A lone phenylalanine stood out among the mostly aliphatic and polar side chains of the helical site on this target, a chemotaxis protein from Methanoregula. The starting design was an 85-residue minibinder that laid two helices along the site.

Target sequence: MTDDKGHFDKGVWVKDPEAPVQKPAENKIEERLTTATKNVISAVDELAKATHALLSTEEGQKHIEKTVKETTDQVQKSFDDILSKARAEMEKAKADIKAEAKKAQLKK

Starting binder: SSEEEAKKAAIRSAIRFIRRLIRPYERLIRKVERLERMVEKKLRKEPGNKIVIALLKLIRYIKRQSKRVKKFFEEMVEDLKEGLN

Predicted complex (target, then binder):
Amino acid sequence: MTDDKGHFDKGVWVKDPEAPVQKPAENKIEERLTTATKNVISAVDELAKATHALLSTEEGQKHIEKTVKETTDQVQKSFDDILSKARAEMEKAKADIKAEAKKAQLKK
Amino acid sequence: SSEEEAKKAAIRSAIRFIRRLIRPYERLIRKVERLERMVEKKLRKEPGNKIVIALLKLIRYIKRQSKRVKKFFEEMVEDLKEGLN
């Protein structure tokens, strides 16, 4: 629906890259933040499908009601995760900056 | 000094990561604003339609939270950039 460019790599659908997608030194918070973001995008794509169905026919209203409820639960959880993890990522960035400065100081 | 250069390198790395997170939210906000307009038109034609009302409320919630997340990341980038001066 959204983008059909890509290819399979080891059983995973991979879009043709415009830049490196991921980094080798993965961070659990960074990866969870990226995953939560993908979940919101997926929920919005499903919501877009439901919106178009609602606008095209009247008989789809009960299906849309279920979709709205399920999407609400998913996005509320995902946004809560994103905001809490963004706060944690900022604290990690501050700690990394301090650690790098201390390493440089000790090398003298 | 080497301490100052290491600090700036760490700051630049953090900024690069946060900016990668901002782009999806920019695209998401545009998509959600388009959906909002479409559903608003439907609601004007059917003002008492509870399903359309619920859908619009969800769309607006997603819009608000997406903008909140984007703003939080933008503020993080600006805070980090001050450390490069």

All structures and binding outcomes here were computed, and none was measured. Each mutant was built on and compared with the template, meaning the best design up to that point. Residues belong to the binder unless marked as the target's.

The K31A/V52L/R68E form of the binder was predicted to grip the target less tightly. Alanine at position 31, in the first helix, gave up lysine's salt bridge to target Asp45 and its contact with target Val44. In the second helix, Leu52 still met target Leu54, while Glu68 only grazed target Leu83, where arginine had rested. The lost charge pair was a plausible cause, though not an isolated one.

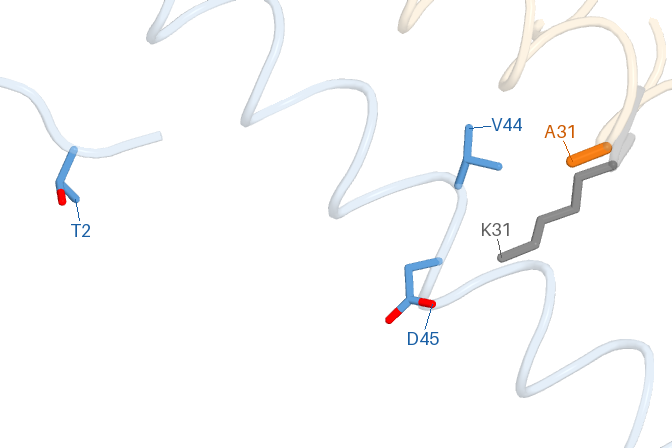
K31A beside target Val44 and Asp45, with the old side chain gray, the new one orange and target residues blue. Dashes in these pictures mark polar contacts in a single prediction; the description keeps to bonds found in a majority of the models.

With I62V, the modelled binder held the target far more firmly, and this mutant became the template. In the middle of the second helix, valine kept isoleucine's contacts with target Val75 and Phe79, the site's phenylalanine, and exchanged target Val44 for Leu47. Pro24, Tyr25 and Leu55 gained contacts while others lapsed, suggesting that the smaller side chain let the helices settle more comfortably.

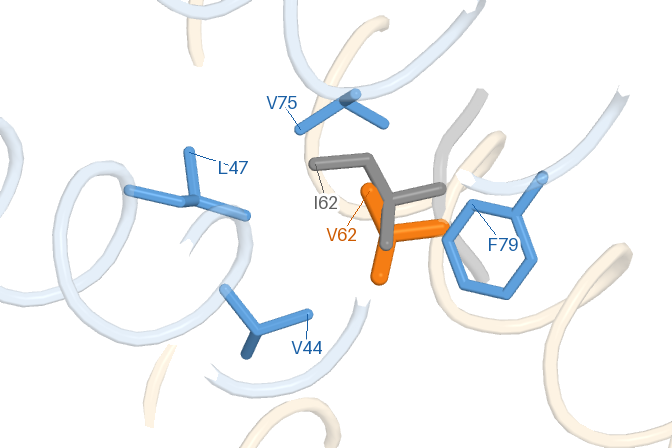
I62V among target Val44, Leu47, Val75 and Phe79.

With L28P applied, predicted binding was greatly reduced. Leucine had covered target Ile41 and Val44, whereas proline reached only the valine. Proline also lacks the backbone NH needed for a helical hydrogen bond, so it probably strained the first helix as well.

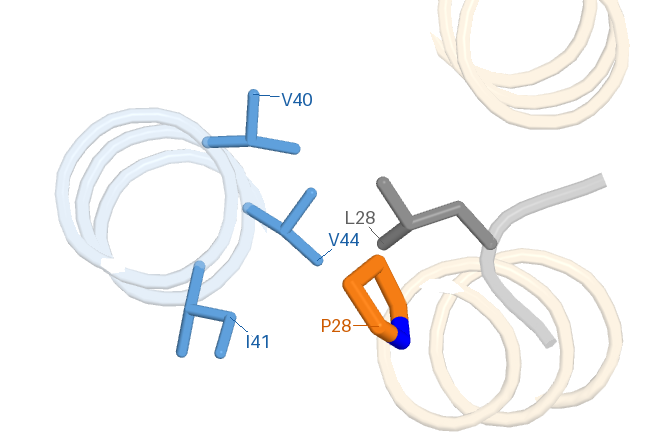
L28P opposite target Val40, Ile41 and Val44.

The K31R/F72L mutant, modelled in complex with the target, seemed a stronger binder, and both edits were carried forward. Arg31 kept the salt bridge to target Asp45 and also lay against that residue, as its broad guanidinium group is suited to do. Leu72 retained phenylalanine's contacts with target Ala86 and Met90 but left target Arg87. Either edit could have supplied the gain.

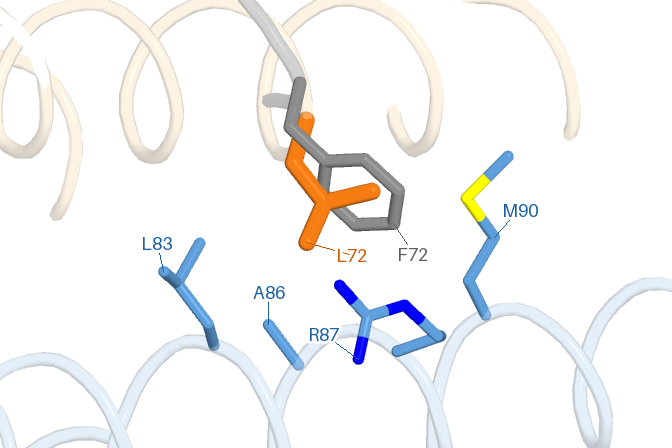
F72L near target Leu83, Ala86, Arg87 and Met90.

The Y25F/V52A form was expected to grip less tightly. Without tyrosine's hydroxyl, Phe25 could touch target Thr37 but no longer hydrogen-bond to it, and it traded target Val40 for Ile82. Ala52 still reached target Leu54, with less nonpolar surface to offer. Both changes may have contributed.

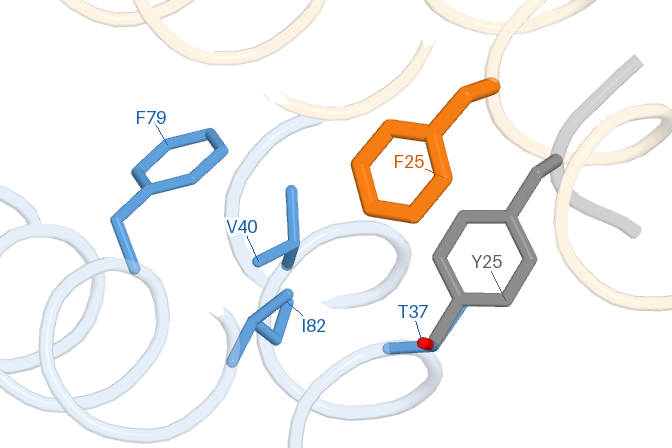
Y25F with target Thr37, Val40, Phe79 and Ile82.

With K42I, the binder held the target less firmly in the prediction. Late in the first helix, isoleucine touched target Leu54 and Leu55 just as lysine had, so the local contacts did not explain the drop. Elsewhere the changes were mixed: Met38 lost target Leu55, for example, while Leu35 gained target Leu47.

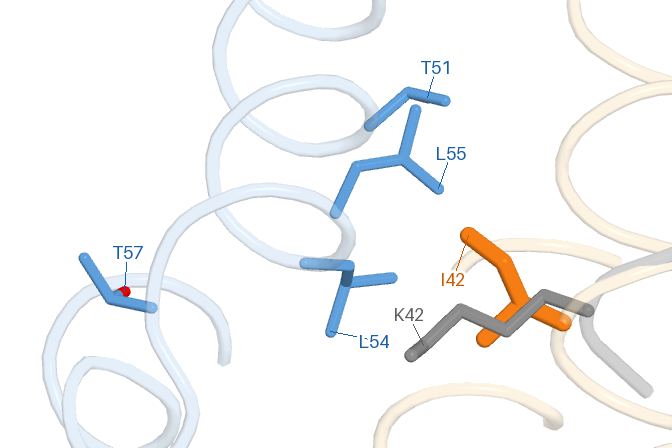
K42I beside target Thr51, Leu54 and Leu55.

With I51P/Q65M applied, computed binding was roughly maintained, and the template stayed. Ile51 had touched target Leu54, Gln61, Ile64 and Glu65, of which proline kept only Ile64. Met65 took over glutamine's contact with target Phe79. Position 51 lay near the start of the second helix, where a backbone generally accepts proline more readily.

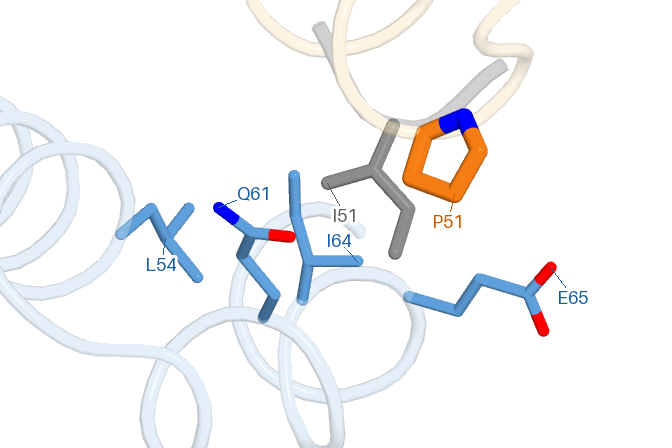
I51P with target Leu54, Gln61, Ile64 and Glu65.

Modelled in the complex, the I59F/Q65D/L80Y mutant appeared a much weaker binder. Phe59 stayed on target Leu47 and Asp65 on target Phe79, while Tyr80 settled against target Ala93, which leucine had only brushed. A carboxylate beside a nonpolar ring, or the added aromatic bulk, may have been costly, but the retained contacts pointed to no single cause.

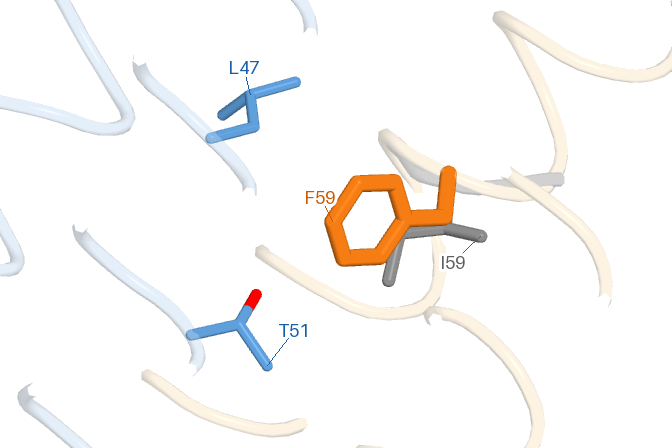
I59F next to target Leu47 and Thr51.

The I59E/E75D form was predicted to grip about as tightly as the template and was not adopted. Glu59 preserved the contact with target Leu47 and added a hydrogen bond to target Thr51, perhaps offsetting the cost of a charge in nonpolar surroundings. The shorter Asp75 lost what had been only a faint touch on target Met90.

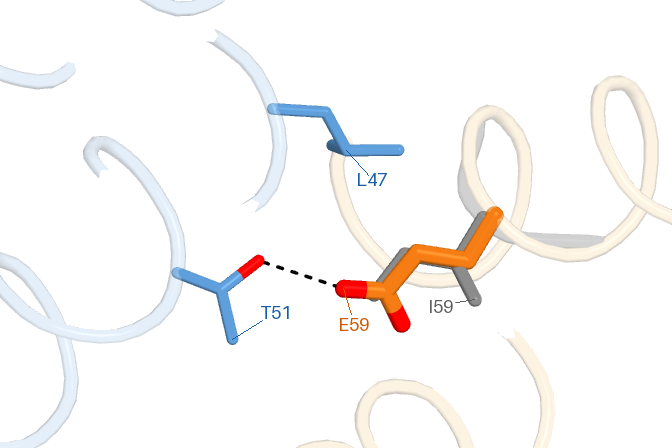
I59E next to target Leu47 and Thr51.

With K7Y/V62W, the modelled binder held the target far less firmly. Tyr7 left target Glu100 for Ile97 and Lys98. Trp62 spread across target Ala43, Val44, Leu47, Thr71 and Val75 but lost target Phe79. Since valine had outperformed isoleucine here, the large indole probably crowded the interface, although the edit at position 7 may have shared the blame.

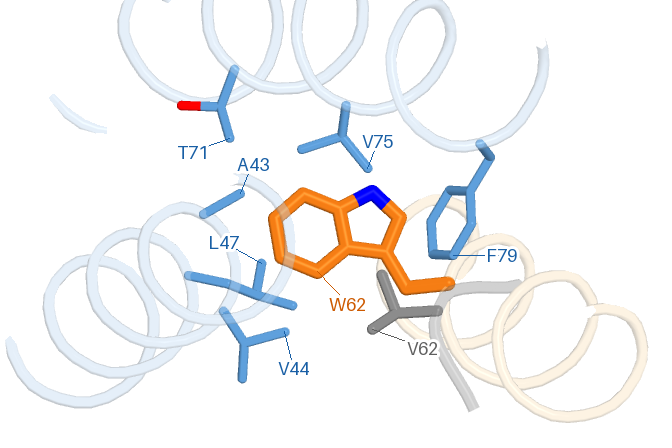
V62W among target Ala43, Val44, Leu47, Thr71, Val75 and Phe79.

With Q65F/S66L applied, expected binding was sharply reduced. Phe65 extended from target Phe79 to Ile82 and Leu83, while Leu66 gave up serine's contact with target Phe79 and scarcely reached target Val40 and Val44. Both Leu58 and Tyr61 lost target Val75, so the extra bulk may have disturbed the fit further along the helix.

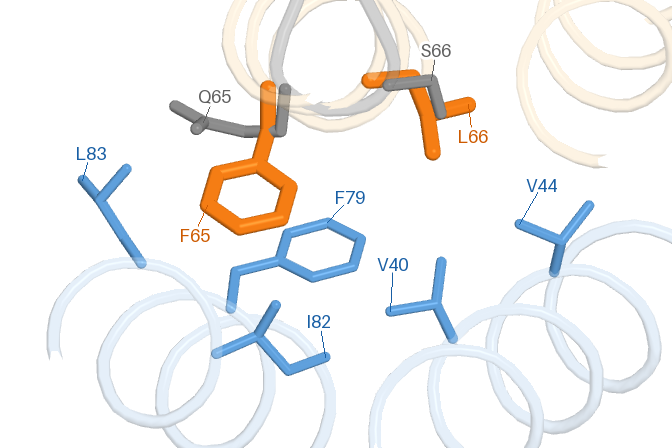
Q65F/S66L with target Val40, Val44, Phe79, Ile82 and Leu83.

The P24D/M38L/D79V mutant, as modelled, seemed a stronger binder and became the template. Near the end of the second helix, Val79 gave up aspartate's salt bridge to target Lys94 but still lay against that lysine and added target Ala93, a suitable nonpolar partner. Asp24 mostly withdrew from target Thr37, and Leu38 kept target Leu55 while losing His52. Arg31, Leu35 and Met76 gained contacts too, and no single edit could be credited.

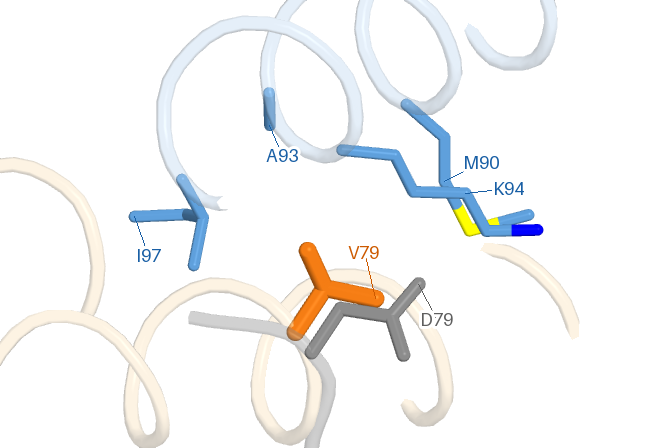
D79V near target Met90, Ala93, Lys94 and Ile97.

The K7R/I51P form was computed to grip far less tightly. The binder took a different pose, in which Arg7 had no lasting contact to replace lysine's salt bridge with target Glu100. Pro51 met target Leu54 instead of Gln61 and Glu65. The same proline had been tolerated earlier, so the cause may have been Arg7, the pairing or the changed template.

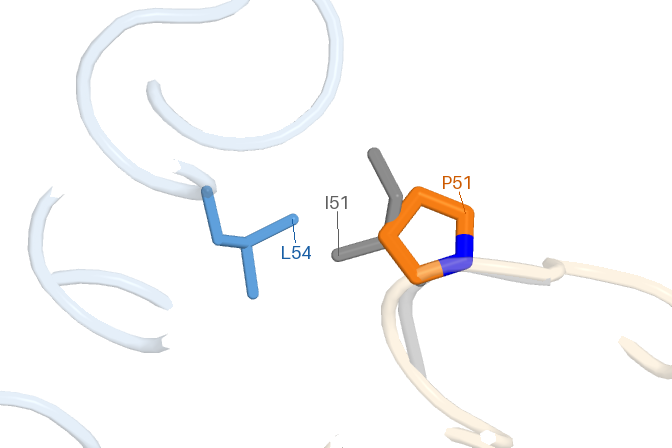
I51P near target Leu54, with the old binder laid onto the new pose.

With F17K/L58M/V69W, the binder was predicted to hold the target much less firmly. Lys17 formed a salt bridge with target Glu30 but lost phenylalanine's contact with target Leu33. Met58 exchanged target Thr71 and Thr72 for Gln76. Trp69 left target Phe79 and Ile82 and reached Val40, Ala86 and Met90. The pose shifted, and the new charge pair apparently could not compensate for the rearranged nonpolar core.

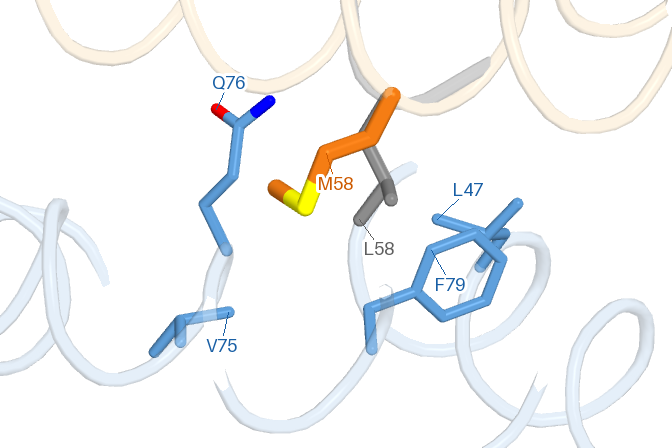
L58M with target Leu47, Val75, Gln76 and Phe79, the old binder overlaid on the new pose.

With L55S/V69E/E82A applied, modelled binding fell steeply. Leu55 had rested on target Thr51 and Leu54, whereas serine made only glancing contacts. Glu69 lost target Leu83 and put a charge against target Phe79 and Ile82. These changes probably mattered more than Ala82, which gave up just a marginal contact with target Ile97.

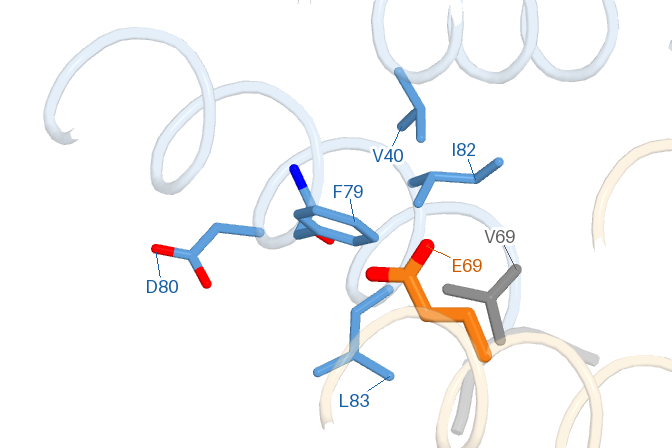
V69E near target Phe79, Ile82 and Leu83.

The R31I/L72I/G83V mutant, modelled with the target, looked a far weaker binder. It adopted another pose, with Ile31 on target Gln74 and Val75 and Ile72 on target Arg32 and Leu33, all new partners. Val83 made no stable contact where glycine had skimmed target Ile97. Losing the salt bridge to target Asp45 may have removed a feature that kept the helices in register.

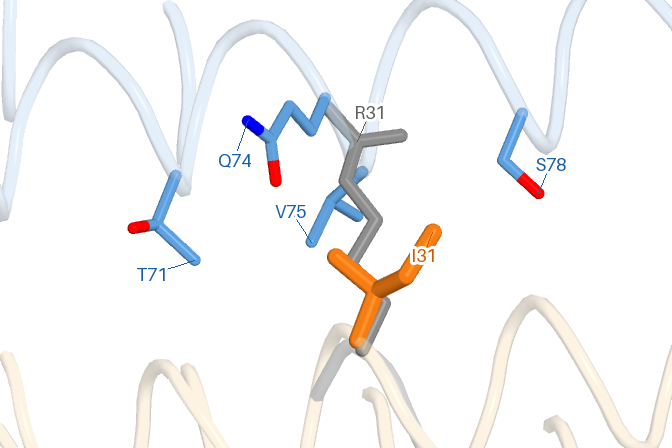
R31I near target Gln74 and Val75, with the old binder superimposed on the new pose.

The R27M/F73K form was expected to grip less tightly. Neither side chain at position 27 engaged the target steadily. Phe73 had lain against target Ile82 and Ala86, whereas lysine hardly reached target Ala86 and Glu89, making the loss of the nonpolar ring the likelier explanation.

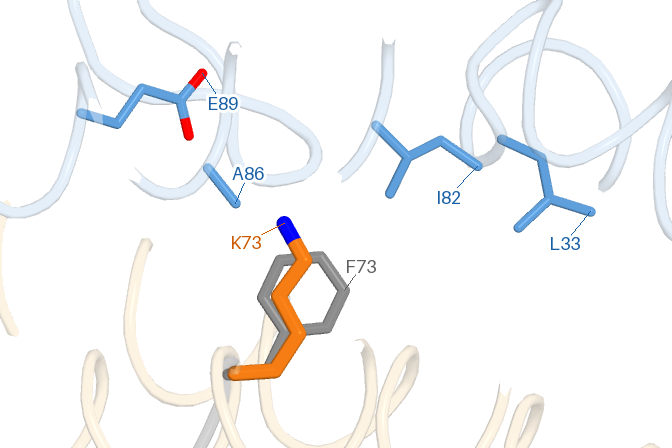
F73K with target Leu33, Ile82, Ala86 and Glu89.

With R31K/K42W, the modelled binder held the target less firmly. Lys31 kept the salt bridge to target Asp45 and the contact with target Val44, but no longer nestled against the aspartate. Trp42 added target Leu54 to its contact with target Leu55, while Leu58 and Ile59 each lost a partner. The result fitted earlier hints favoring arginine at 31 and lysine at 42, without separating them.

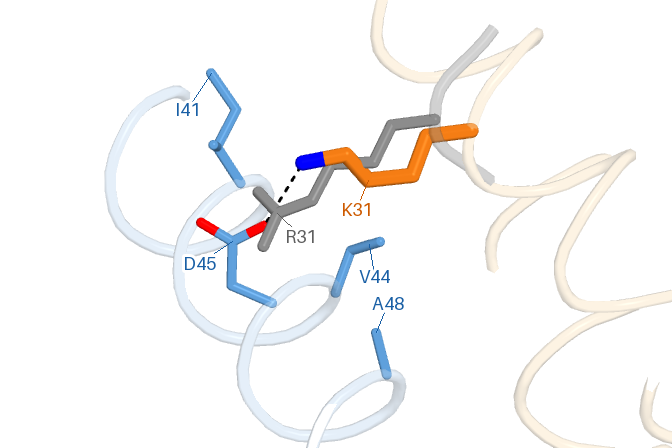
R31K opposite target Ile41, Val44, Asp45 and Ala48.

With K45R/R68K applied, predicted binding was essentially maintained, and the template was kept. Position 45 had no persistent contact with either side chain. Lys68, like arginine, leaned on target Leu83 and sat near the like charge of target Arg87, so the chemistry changed little.

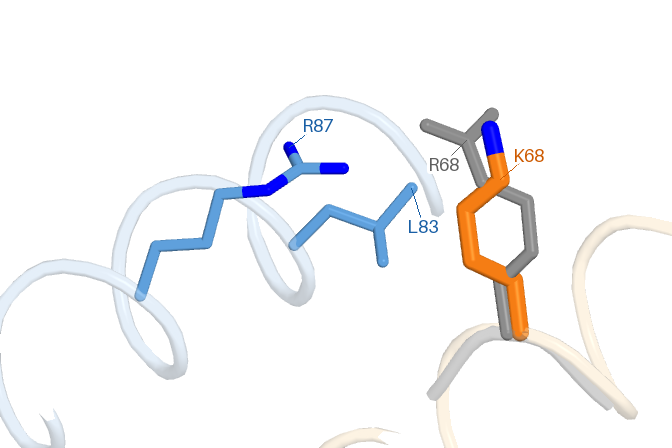
R68K beside target Leu83 and Arg87.

The best design overall carried P24D/K31R/M38L/I62V/F72L/D79V. It was predicted to bind far better than the starting design, and its interface was modelled with confidence.

Final binder: SSEEEAKKAAIRSAIRFIRRLIRDYERLIRRVERLERLVEKKLRKEPGNKIVIALLKLIRYVKRQSKRVKKLFEEMVEVLKEGLN

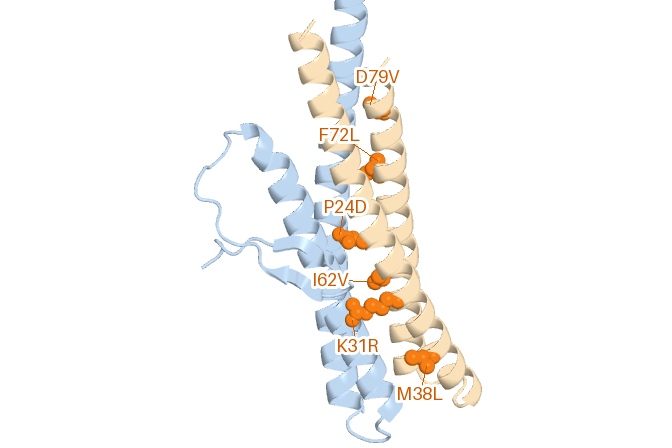
The whole final complex, with the target pale blue, the binder pale orange and the side chains that differ from the start as orange spheres.

The predictions favored a long, mostly nonpolar binder face with closely fitted side chains. On the first helix, Phe17, Leu21, Leu28, Leu35 and Leu38 followed the target from Leu33 to Leu55. On the second, Leu55, Leu58, Val62 and Val69 covered the region around target Leu54, Leu47, Val75 and Phe79, and Leu72, Phe73, Met76 and Val79 continued the strip to target Lys94. The clearest preferences, each from a single edit, were valine over isoleucine at 62, leucine over proline at 28 and lysine over isoleucine at 42. Combined edits also suggested keeping three polar pairs: Arg31 with target Asp45, Tyr25 with target Thr37 and Lys7 with target Glu100.

The predictions disfavored proline in the middle of the first helix and, on the evidence of combined edits, bulky replacements at 62, 65, 66 and 69 around target Phe79. Mutants with polar or charged side chains at 17, 55, 69 or 73 also fared poorly, although glutamate was tolerated at 59, where it found a hydrogen-bond partner. Touching more target residues did not reliably improve predicted binding, and a side chain that left its neighbors seated was generally the safer choice.